Interviewer: We have a nanobody and its target, a bacterial RidA family protein. These are the starting sequences.
Target, RidA family protein: MSKAVIDTASATVYISGQVDWDMNHQVSCHTVEGQLKKVLTNLTTVLDAAGSSIENLLNLRIYVRGELGEFMGDIAPILVQYLGESRPALTGIGVASLASKEILVEIEATAALK
Starting nanobody: QVQLQESGGGLVQAGGSLRLSCAGSGRLSNSFLVAWFRQAPGKEREFVSSIELGSGKTVYRDSVKGRFTIARDNAANAVYLQMNSLKPEDTAVYYCAAFDMRRLALYWGQGTQVTVSS

This is the structural model for those sequences.
Amino acid sequence: MSKAVIDTASATVYISGQVDWDMNHQVSCHTVEGQLKKVLTNLTTVLDAAGSSIENLLNLRIYVRGELGEFMGDIAPILVQYLGESRPALTGIGVASLASKEILVEIEATAALK
Amino acid sequence: QVQLQESGGGLVQAGGSLRLSCAGSGRLSNSFLVAWFRQAPGKEREFVSSIELGSGKTVYRDSVKGRFTIARDNAANAVYLQMNSLKPEDTAVYYCAAFDMRRLALYWGQGTQVTVSS
Repeated sequence: MSKAVIDTASATVYISGQVDWDMNHQVSCHTVEGQLKKVLTNLTTVLDAAGSSIENLLNLRIYVRGELGEFMGDIAPILVQYLGESRPALTGIGVASLASKEILVEIEATAALK
Repeated sequence: QVQLQESGGGLVQAGGSLRLSCAGSGRLSNSFLVAWFRQAPGKEREFVSSIELGSGKTVYRDSVKGRFTIARDNAANAVYLQMNSLKPEDTAVYYCAAFDMRRLALYWGQGTQVTVSS
């Protein structure tokens, strides 16, 4: 299963939705805040492996199970700390379901190669 | 649309205090989270503190807890960072960021220099 696909012609990496799953498809955290921190750690790992970085992010889509507005207070400080000076295009979406009922947060991204 | 103006930076002796202010040109409504970051020469920008304006919930980096206080000043349409017991390690350019949680928009100030001499 590909976590990222590189288009060398455009120097762009397309990153599949990252979630708080281990190799057995189990979450390590049961809160939006805890899962988001794990998701962002996973995203950084994929960015690094692809030859990109947080500073090269172009787009982030953040999917939250349920009403997005109810979770933005938990999400915002974590996201602002993670992005630092990075200013990707940002979309937040509340969704009815994700891969399992225990998955609360998912992030997909697009980034430029270094 | 919000423009941020930082003020209150300067030179201070170790153990001293400074108060930074971040004023918005547009209304900093309850939908905003306001944060302070800092960047020392040759280092990555790091989070210092944040306040969610609607709830008043605050977050601090561990190294500043008990010394720094972030708070909203509604009358001035501003957020301030009171910095006490300053150390040379606190020397940095301090940046204000405002995140509109409703629009998902992030705004940055220009930065203000804080220098703590030993």
Where do they meet?

Designer: On the target, mostly along a helix running from Met72 to Gln81, beside strand residues Ile62, Leu90, Thr91 and Gly92 and a loop with Gly84, Glu85 and Arg87. That gives a greasy patch with charges around it. On the binder, Phe99, Met101 and Leu104 of CDR3 cover the patch with Leu33 of CDR1. Framework residues Phe37, Phe47 and Trp108 add contacts, while Arg45 pairs with the target's Glu85 and CDR2's Lys57 with its Asp74. Numbering simply counts along each chain, so it isn't a standard antibody scheme. Every structure and binding effect here is a computed estimate, still awaiting experimental confirmation.

Interviewer: Trial 1 combines serine 55 to aspartate with methionine 101 to phenylalanine. What would you expect against the target?

Designer: Weaker binding, likely. In the template, Met101 sits against the target's Met72 and Ala76, while Ser55, in CDR2, has no steady contact. The variant's pose is too uncertain to show which substitution hurts. Phenylalanine's rigid ring may suit that spot less than flexible methionine. The template stays.

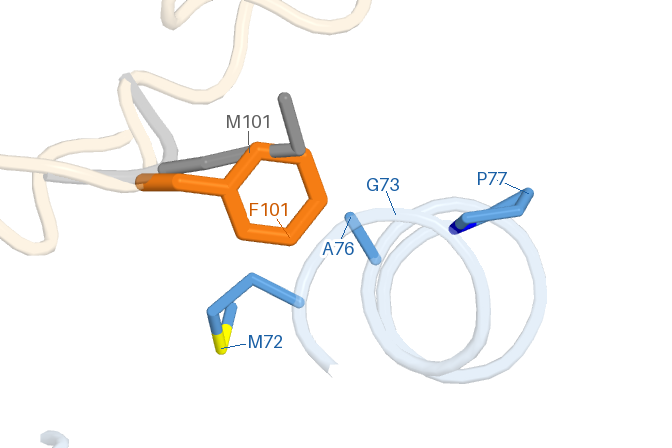
Methionine 101 to phenylalanine, laid onto the earlier design's pose, near the target's Met72, Gly73, Ala76 and Pro77; old side chain gray, new one orange, target residues blue. Throughout, dashed lines are the polar contacts of just the one model drawn; some don't hold up in repeat predictions, and the text doesn't count them.

Interviewer: Trial 2 is serine 50 to glycine, in CDR2. Does that variant lose affinity for the target?

Designer: Yes, some loss is predicted. Ser50 only brushes the target's Pro77, so little direct contact is at stake. Glycine removes the side chain and may loosen the backbone, but without a reliable pose that is only a guess. The template is unchanged.

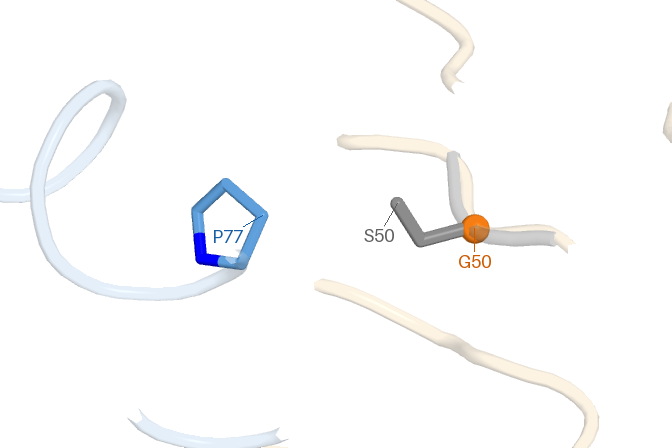
Serine 50 to glycine, laid onto the earlier design's pose, near the target's Pro77.

Interviewer: Trial 3 pairs serine 31 to asparagine, in CDR1, with leucine 104 to methionine, in CDR3. Is that something I'd regret ordering, binding-wise?

Designer: Not on the predictions, which favor it over the template. Leu104 rests on the target's Met72 and Thr91; Met104 keeps Met72 and reaches Leu90 and Gly92. A longer, flexible side chain plausibly fits this greasy strand edge better. Residue 31 has no steady contact before or after, so its share is unknown. Both substitutions carry forward.

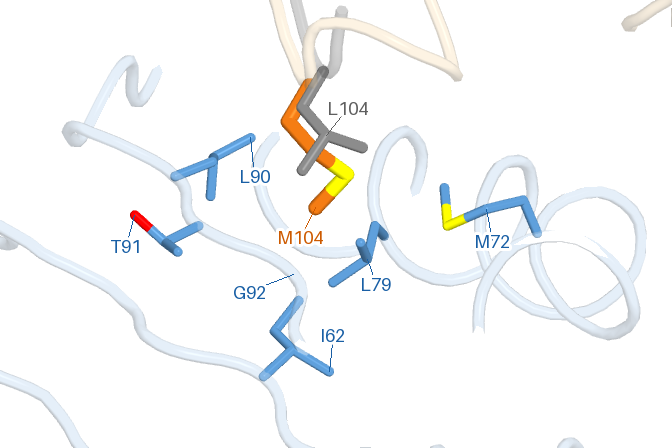
Leucine 104 to methionine, with the target's Ile62, Met72, Leu79, Leu90, Thr91 and Gly92.

Interviewer: Trial 4 changes CDR3 twice: phenylalanine 99 to tyrosine and leucine 106 to threonine. Hypothetically, better or worse?

Designer: Much worse, by prediction. Phe99 is buried against the target's Met72, Ala76, Val80 and Leu90. Leu106 covers Val80, and its backbone hydrogen-bonds to Arg87. Both substitutions add a hydroxyl at a greasy surface, a plausible cost, but they came together and the pose is unreliable. The template stays.

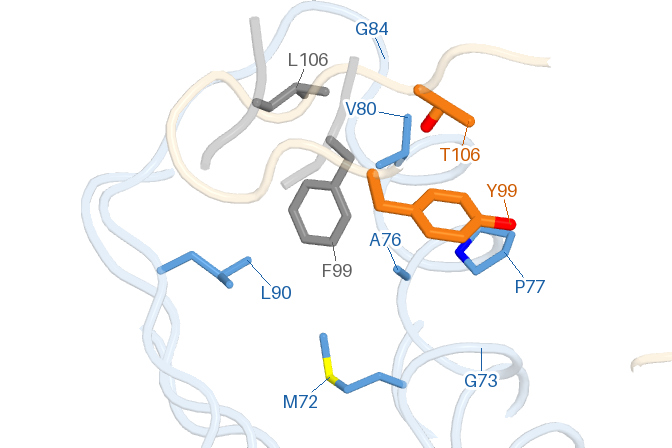
Phenylalanine 99 to tyrosine and leucine 106 to threonine, near the target's Met72, Gly73, Ala76, Pro77, Val80, Gly84 and Leu90.

Interviewer: Trial 5 is glutamate 52 to tryptophan, in CDR2. Is binding impaired?

Designer: Yes, severely, according to the model. Glu52 makes only a glancing contact with the target's Gly73. Tryptophan is far bulkier and may not fit there, though no dependable pose confirms that. The template holds.

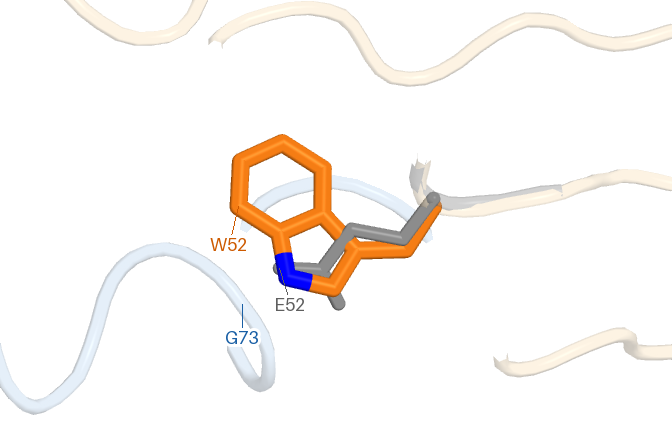
Glutamate 52 to tryptophan, laid onto the earlier design's pose, near the target's Gly73.

Interviewer: Trial 6 is alanine 35 to tyrosine, at the end of CDR1. What would you expect?

Designer: Much weaker binding, probably. Ala35 is small and just grazes the target's Val80. A large ring there probably crowds the interface, although the variant's pose is too unsure to settle it. We keep the template.

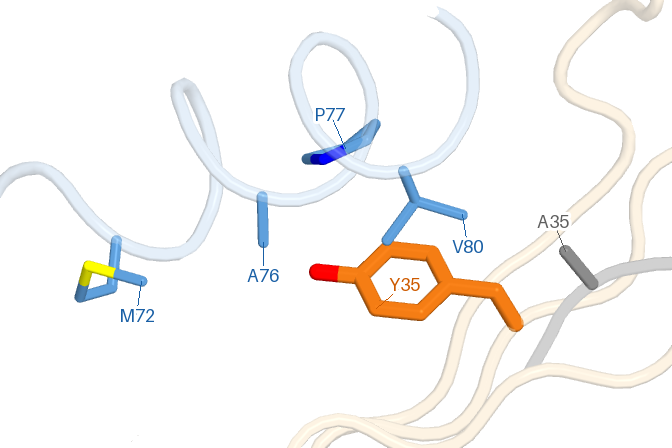
Alanine 35 to tyrosine, near the target's Met72, Ala76, Pro77 and Val80.

Interviewer: Trial 7 returns to CDR3 with leucine 106 to methionine. Does this variant lose affinity?

Designer: No, it is predicted to gain. Met106 still covers the target's Val80, even though the backbone hydrogen bond to Arg87 is gone. Nearby, Phe37 trades Gln81 for Gly84, and Phe99 lets go of Met72. Methionine's flexibility may help it settle against Val80, but the contacts alone don't explain the gain. Met106 joins the template.

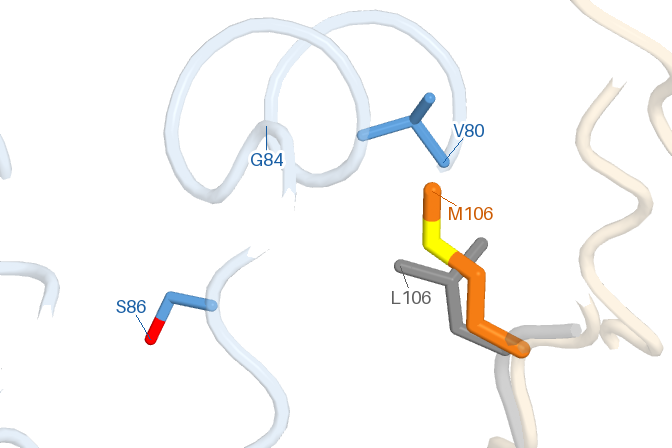
Leucine 106 to methionine, with the target's Val80, Gly84 and Ser86.

Interviewer: Trial 8 reverses that, methionine 106 to leucine, and adds serine 29 to threonine in CDR1. Would I regret ordering it?

Designer: Probably; predicted binding gets worse. Leu106 still covers the target's Val80, and Phe37 and Phe99 regain Gln81 and Met72. Residue 29 has no steady contact either way. The loss fits the previous trial's preference for methionine, though threonine 29 could contribute. Neither substitution is kept.

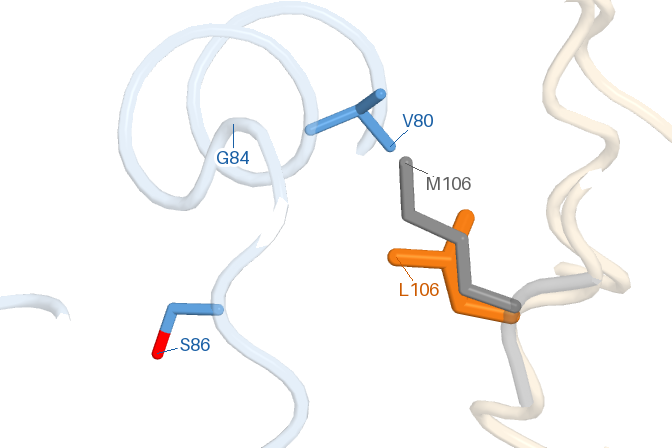
Methionine 106 to leucine, with the target's Val80, Gly84 and Ser86.

Interviewer: Trial 9 makes the same methionine 106 to leucine change, now with methionine 101 to tryptophan. Hypothetically, better or worse?

Designer: Worse, and by a wide predicted margin. Trp101 keeps the target's Met72 but gives up Ala76, and Phe99 loses Val80. Leu106 stays on Val80. Phe47 and Glu52 pick up Pro77 and Gly73, which evidently doesn't compensate. Tryptophan's bulk may disturb the packing, but leucine 106 could share the blame. The template stands.

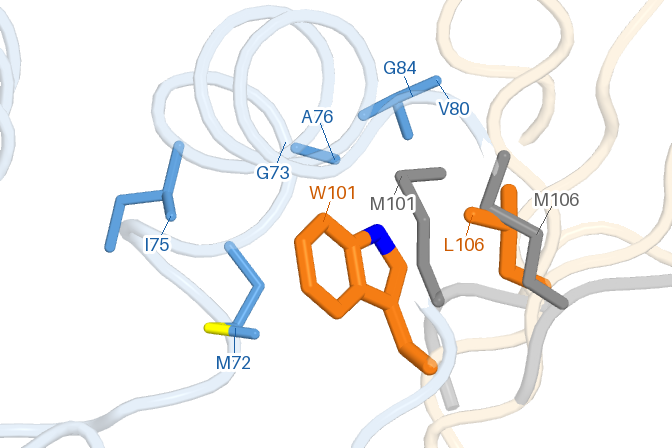
Methionine 101 to tryptophan and methionine 106 to leucine, with the target's Met72, Gly73, Ile75, Ala76, Val80 and Gly84.

Interviewer: Trial 10 is alanine 35 to serine. Is binding impaired?

Designer: No, it's predicted to hold about level. Serine, like alanine, lightly touches the target's Val80. It is nearly as small, which probably explains the tolerance. With no gain, the template keeps alanine.

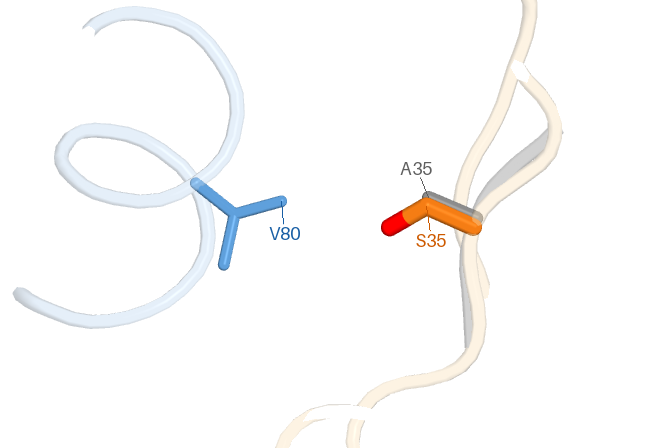
Alanine 35 to serine, beside the target's Val80.

Interviewer: Trial 11 joins phenylalanine 32 to tyrosine, in CDR1, with alanine 105 to glutamine, in CDR3. What would you expect?

Designer: Stronger binding, probably. Neither position has a steady target contact before or after, so the contacts don't explain the gain. Both new side chains are more polar, which may suit surroundings away from the greasy patch. We can't say which matters, so both enter the template.

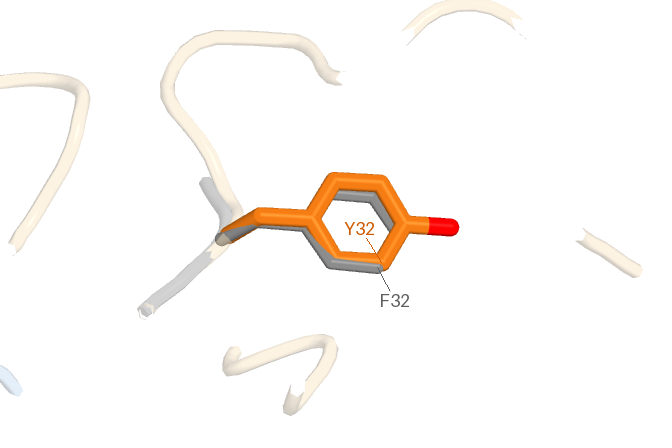
Phenylalanine 32 to tyrosine, with no target residue close enough to be drawn.

Interviewer: Trial 12 is phenylalanine 99 to histidine, alone. Does it lose affinity for the target?

Designer: Yes, a large loss is predicted. In the current template Phe99 packs against the target's Ala76, Val80 and Leu90. Histidine keeps a ring but is smaller and polar, a poor match for greasy neighbors. The pose is unreliable, so that remains an inference. The template is untouched.

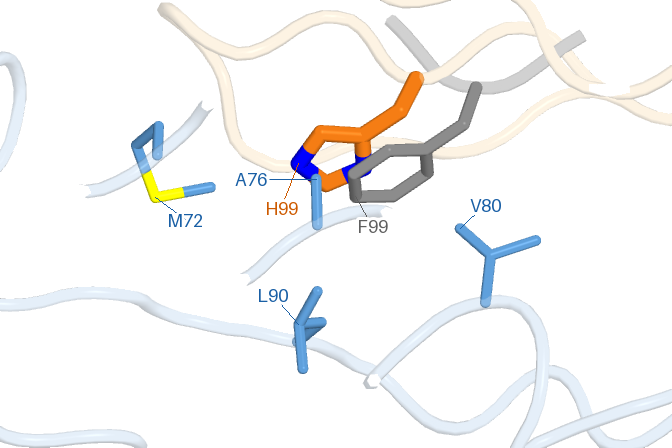
Phenylalanine 99 to histidine, near the target's Met72, Ala76, Val80 and Leu90.

Interviewer: Trial 13 puts aspartate at 99 in place of phenylalanine, and tyrosine at 101 in place of methionine. Would I regret ordering that?

Designer: Very likely; computed binding falls sharply. Phe99 has the greasy contacts just described, and Met101 touches the target's Met72 and Ala76. A negative charge in place of Phe99 should be especially unwelcome there, though tyrosine 101 may add to the damage. No trustworthy pose separates them, and the template stays.

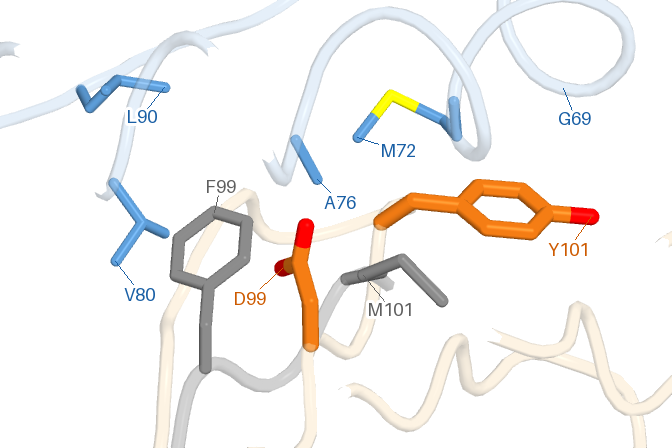
Phenylalanine 99 to aspartate and methionine 101 to tyrosine, near the target's Gly69, Met72, Ala76, Val80 and Leu90.

Interviewer: Trial 14 tries isoleucine at 99 instead of phenylalanine, plus serine 50 to threonine. Hypothetically, better or worse?

Designer: Much worse, on the predictions. Isoleucine is greasy but lacks the aromatic ring, so it may fill the space between the target's Ala76, Val80 and Leu90 poorly. Residue 50, which skims Pro77 in the template, could also matter, and the pose is too uncertain to tell. Neither change is kept.

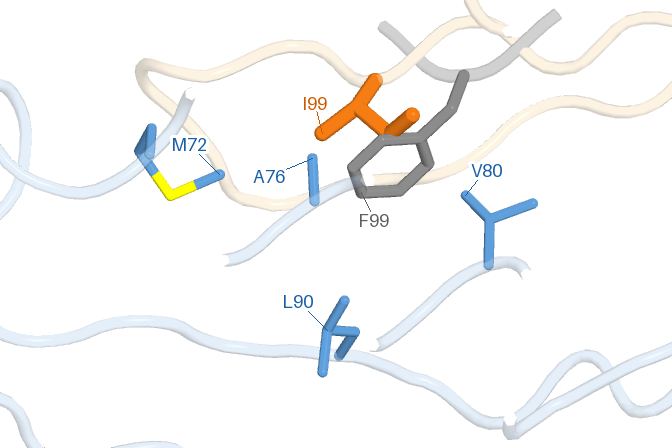
Phenylalanine 99 to isoleucine, near the target's Met72, Ala76, Val80 and Leu90.

Interviewer: Trial 15 is asparagine 30 to aspartate, in CDR1. Is binding impaired?

Designer: No, it's expected to be about the same. Neither side chain has a steady target contact, so the added negative charge probably has little to act on. The template keeps asparagine.

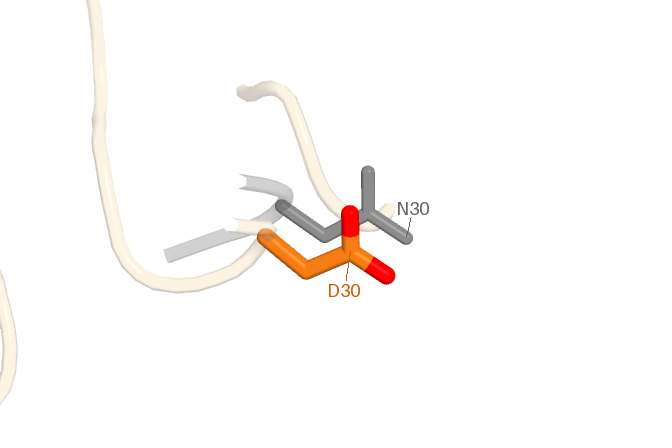
Asparagine 30 to aspartate, with no target residue close enough to be drawn.

Interviewer: Trial 16 pairs alanine 35 to proline with valine 59 to threonine, in CDR2. What would you expect?

Designer: Roughly unchanged binding. Pro35 covers the target's Val80 more firmly than alanine did, but Phe37 loses that same residue. Thr59 still grazes Pro77 and no longer reaches Gln81. The shifts may offset one another. The template remains.

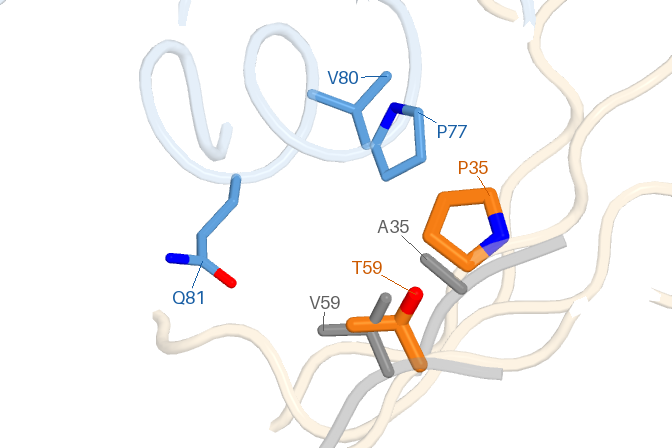
Alanine 35 to proline and valine 59 to threonine, with the target's Pro77, Val80 and Gln81.

Interviewer: Trial 17 keeps that valine 59 to threonine change but adds phenylalanine 99 to tyrosine. Does the variant lose affinity?

Designer: Yes, heavily, by prediction. Threonine 59 was tolerated in the previous pairing, so suspicion falls on tyrosine 99. Its ring is intact, but its hydroxyl probably sits badly among the target's Ala76, Val80 and Leu90. Without a clear pose, that stays tentative. The template is kept.

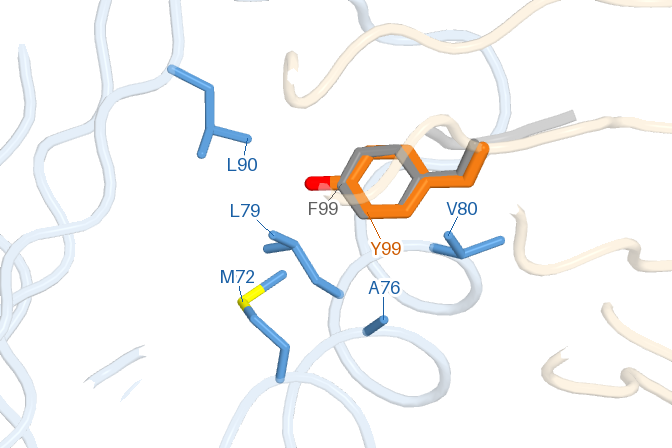
Phenylalanine 99 to tyrosine, near the target's Met72, Ala76, Leu79, Val80 and Leu90.

Interviewer: Trial 18 changes CDR2 twice: lysine 57 to arginine and valine 59 to proline. Would I regret ordering it?

Designer: Probably; a large loss is predicted. Arg57 preserves the salt bridge to the target's Asp74, as its positive charge allows. Pro59 loses Val59's light touch on Pro77 and Gln81, while Phe37 regains Gln81. Proline's rigidity may disturb the loop, but the two changes aren't separated. The template stays.

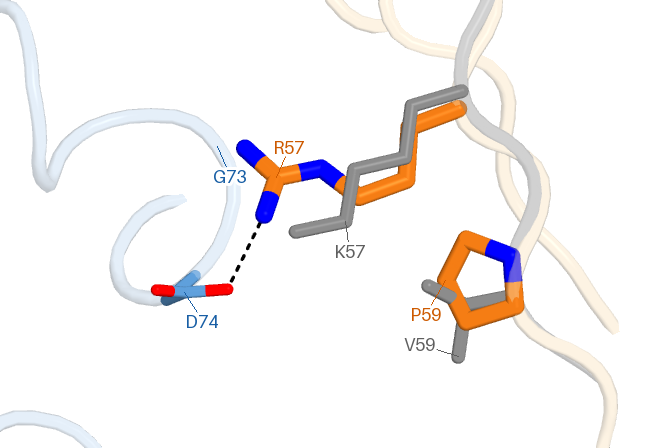
Lysine 57 to arginine and valine 59 to proline, the old binder laid onto the new pose, with the target's Gly73 and Asp74.

Interviewer: Trial 19 is leucine 33 to valine, in CDR1. Hypothetically, better or worse?

Designer: Worse, according to the prediction. Leu33 packs against the target's Ala76 and Pro77; the shorter valine keeps only Pro77. The lost reach is a likely reason. Leucine stays in the template.

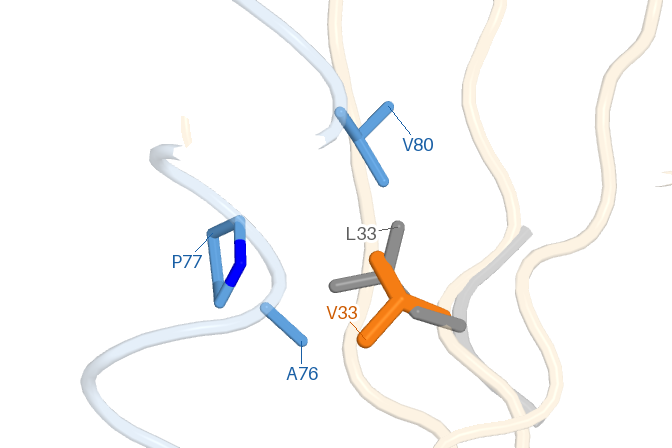
Leucine 33 to valine, with the target's Ala76, Pro77 and Val80.

Interviewer: So which design ends up best?

Designer: The template from trial 11, carrying asparagine 31, tyrosine 32, methionine 104, glutamine 105 and methionine 106. It is predicted to bind far better than the start, with moderate confidence in its interface.
Best design: QVQLQESGGGLVQAGGSLRLSCAGSGRLSNNYLVAWFRQAPGKEREFVSSIELGSGKTVYRDSVKGRFTIARDNAANAVYLQMNSLKPEDTAVYYCAAFDMRRMQMYWGQGTQVTVSS

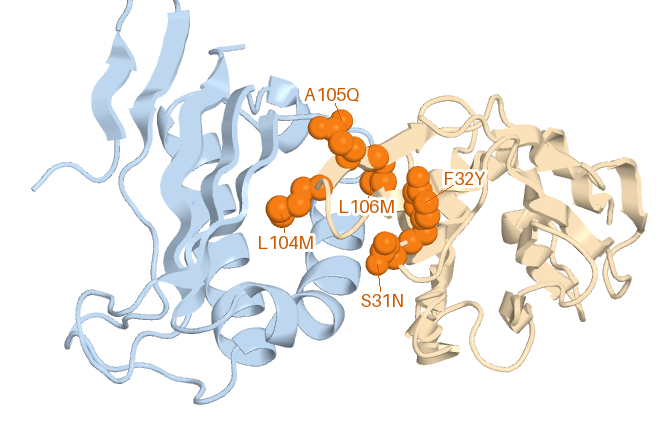
The whole final complex, target pale blue and binder pale orange, with side chains that differ from the start as orange spheres.

Interviewer: What does this target want from a binder?

Designer: The predictions favor a greasy CDR3 core. Phenylalanine at 99 looks hardest to replace: histidine alone is costly, and tyrosine, aspartate and isoleucine fare badly in combinations. Methionine suits 106, and probably 104, where its gain came alongside asparagine 31. At 101, methionine is the safer choice, since every aromatic tried came with a loss, though never alone.

Around that core, keep leucine at 33 for Ala76 and Pro77, and something small at 35 beside Val80; serine is tolerated, tyrosine isn't. Keep a positive charge at 57 facing Asp74. Arg45 facing Glu85 looks sensible too, though it was never varied. In CDR2, avoid tryptophan at 52 and glycine at 50, and be wary of proline at 59. Away from direct contact, tyrosine 32 and glutamine 105 help as a pair, for reasons the contacts don't reveal.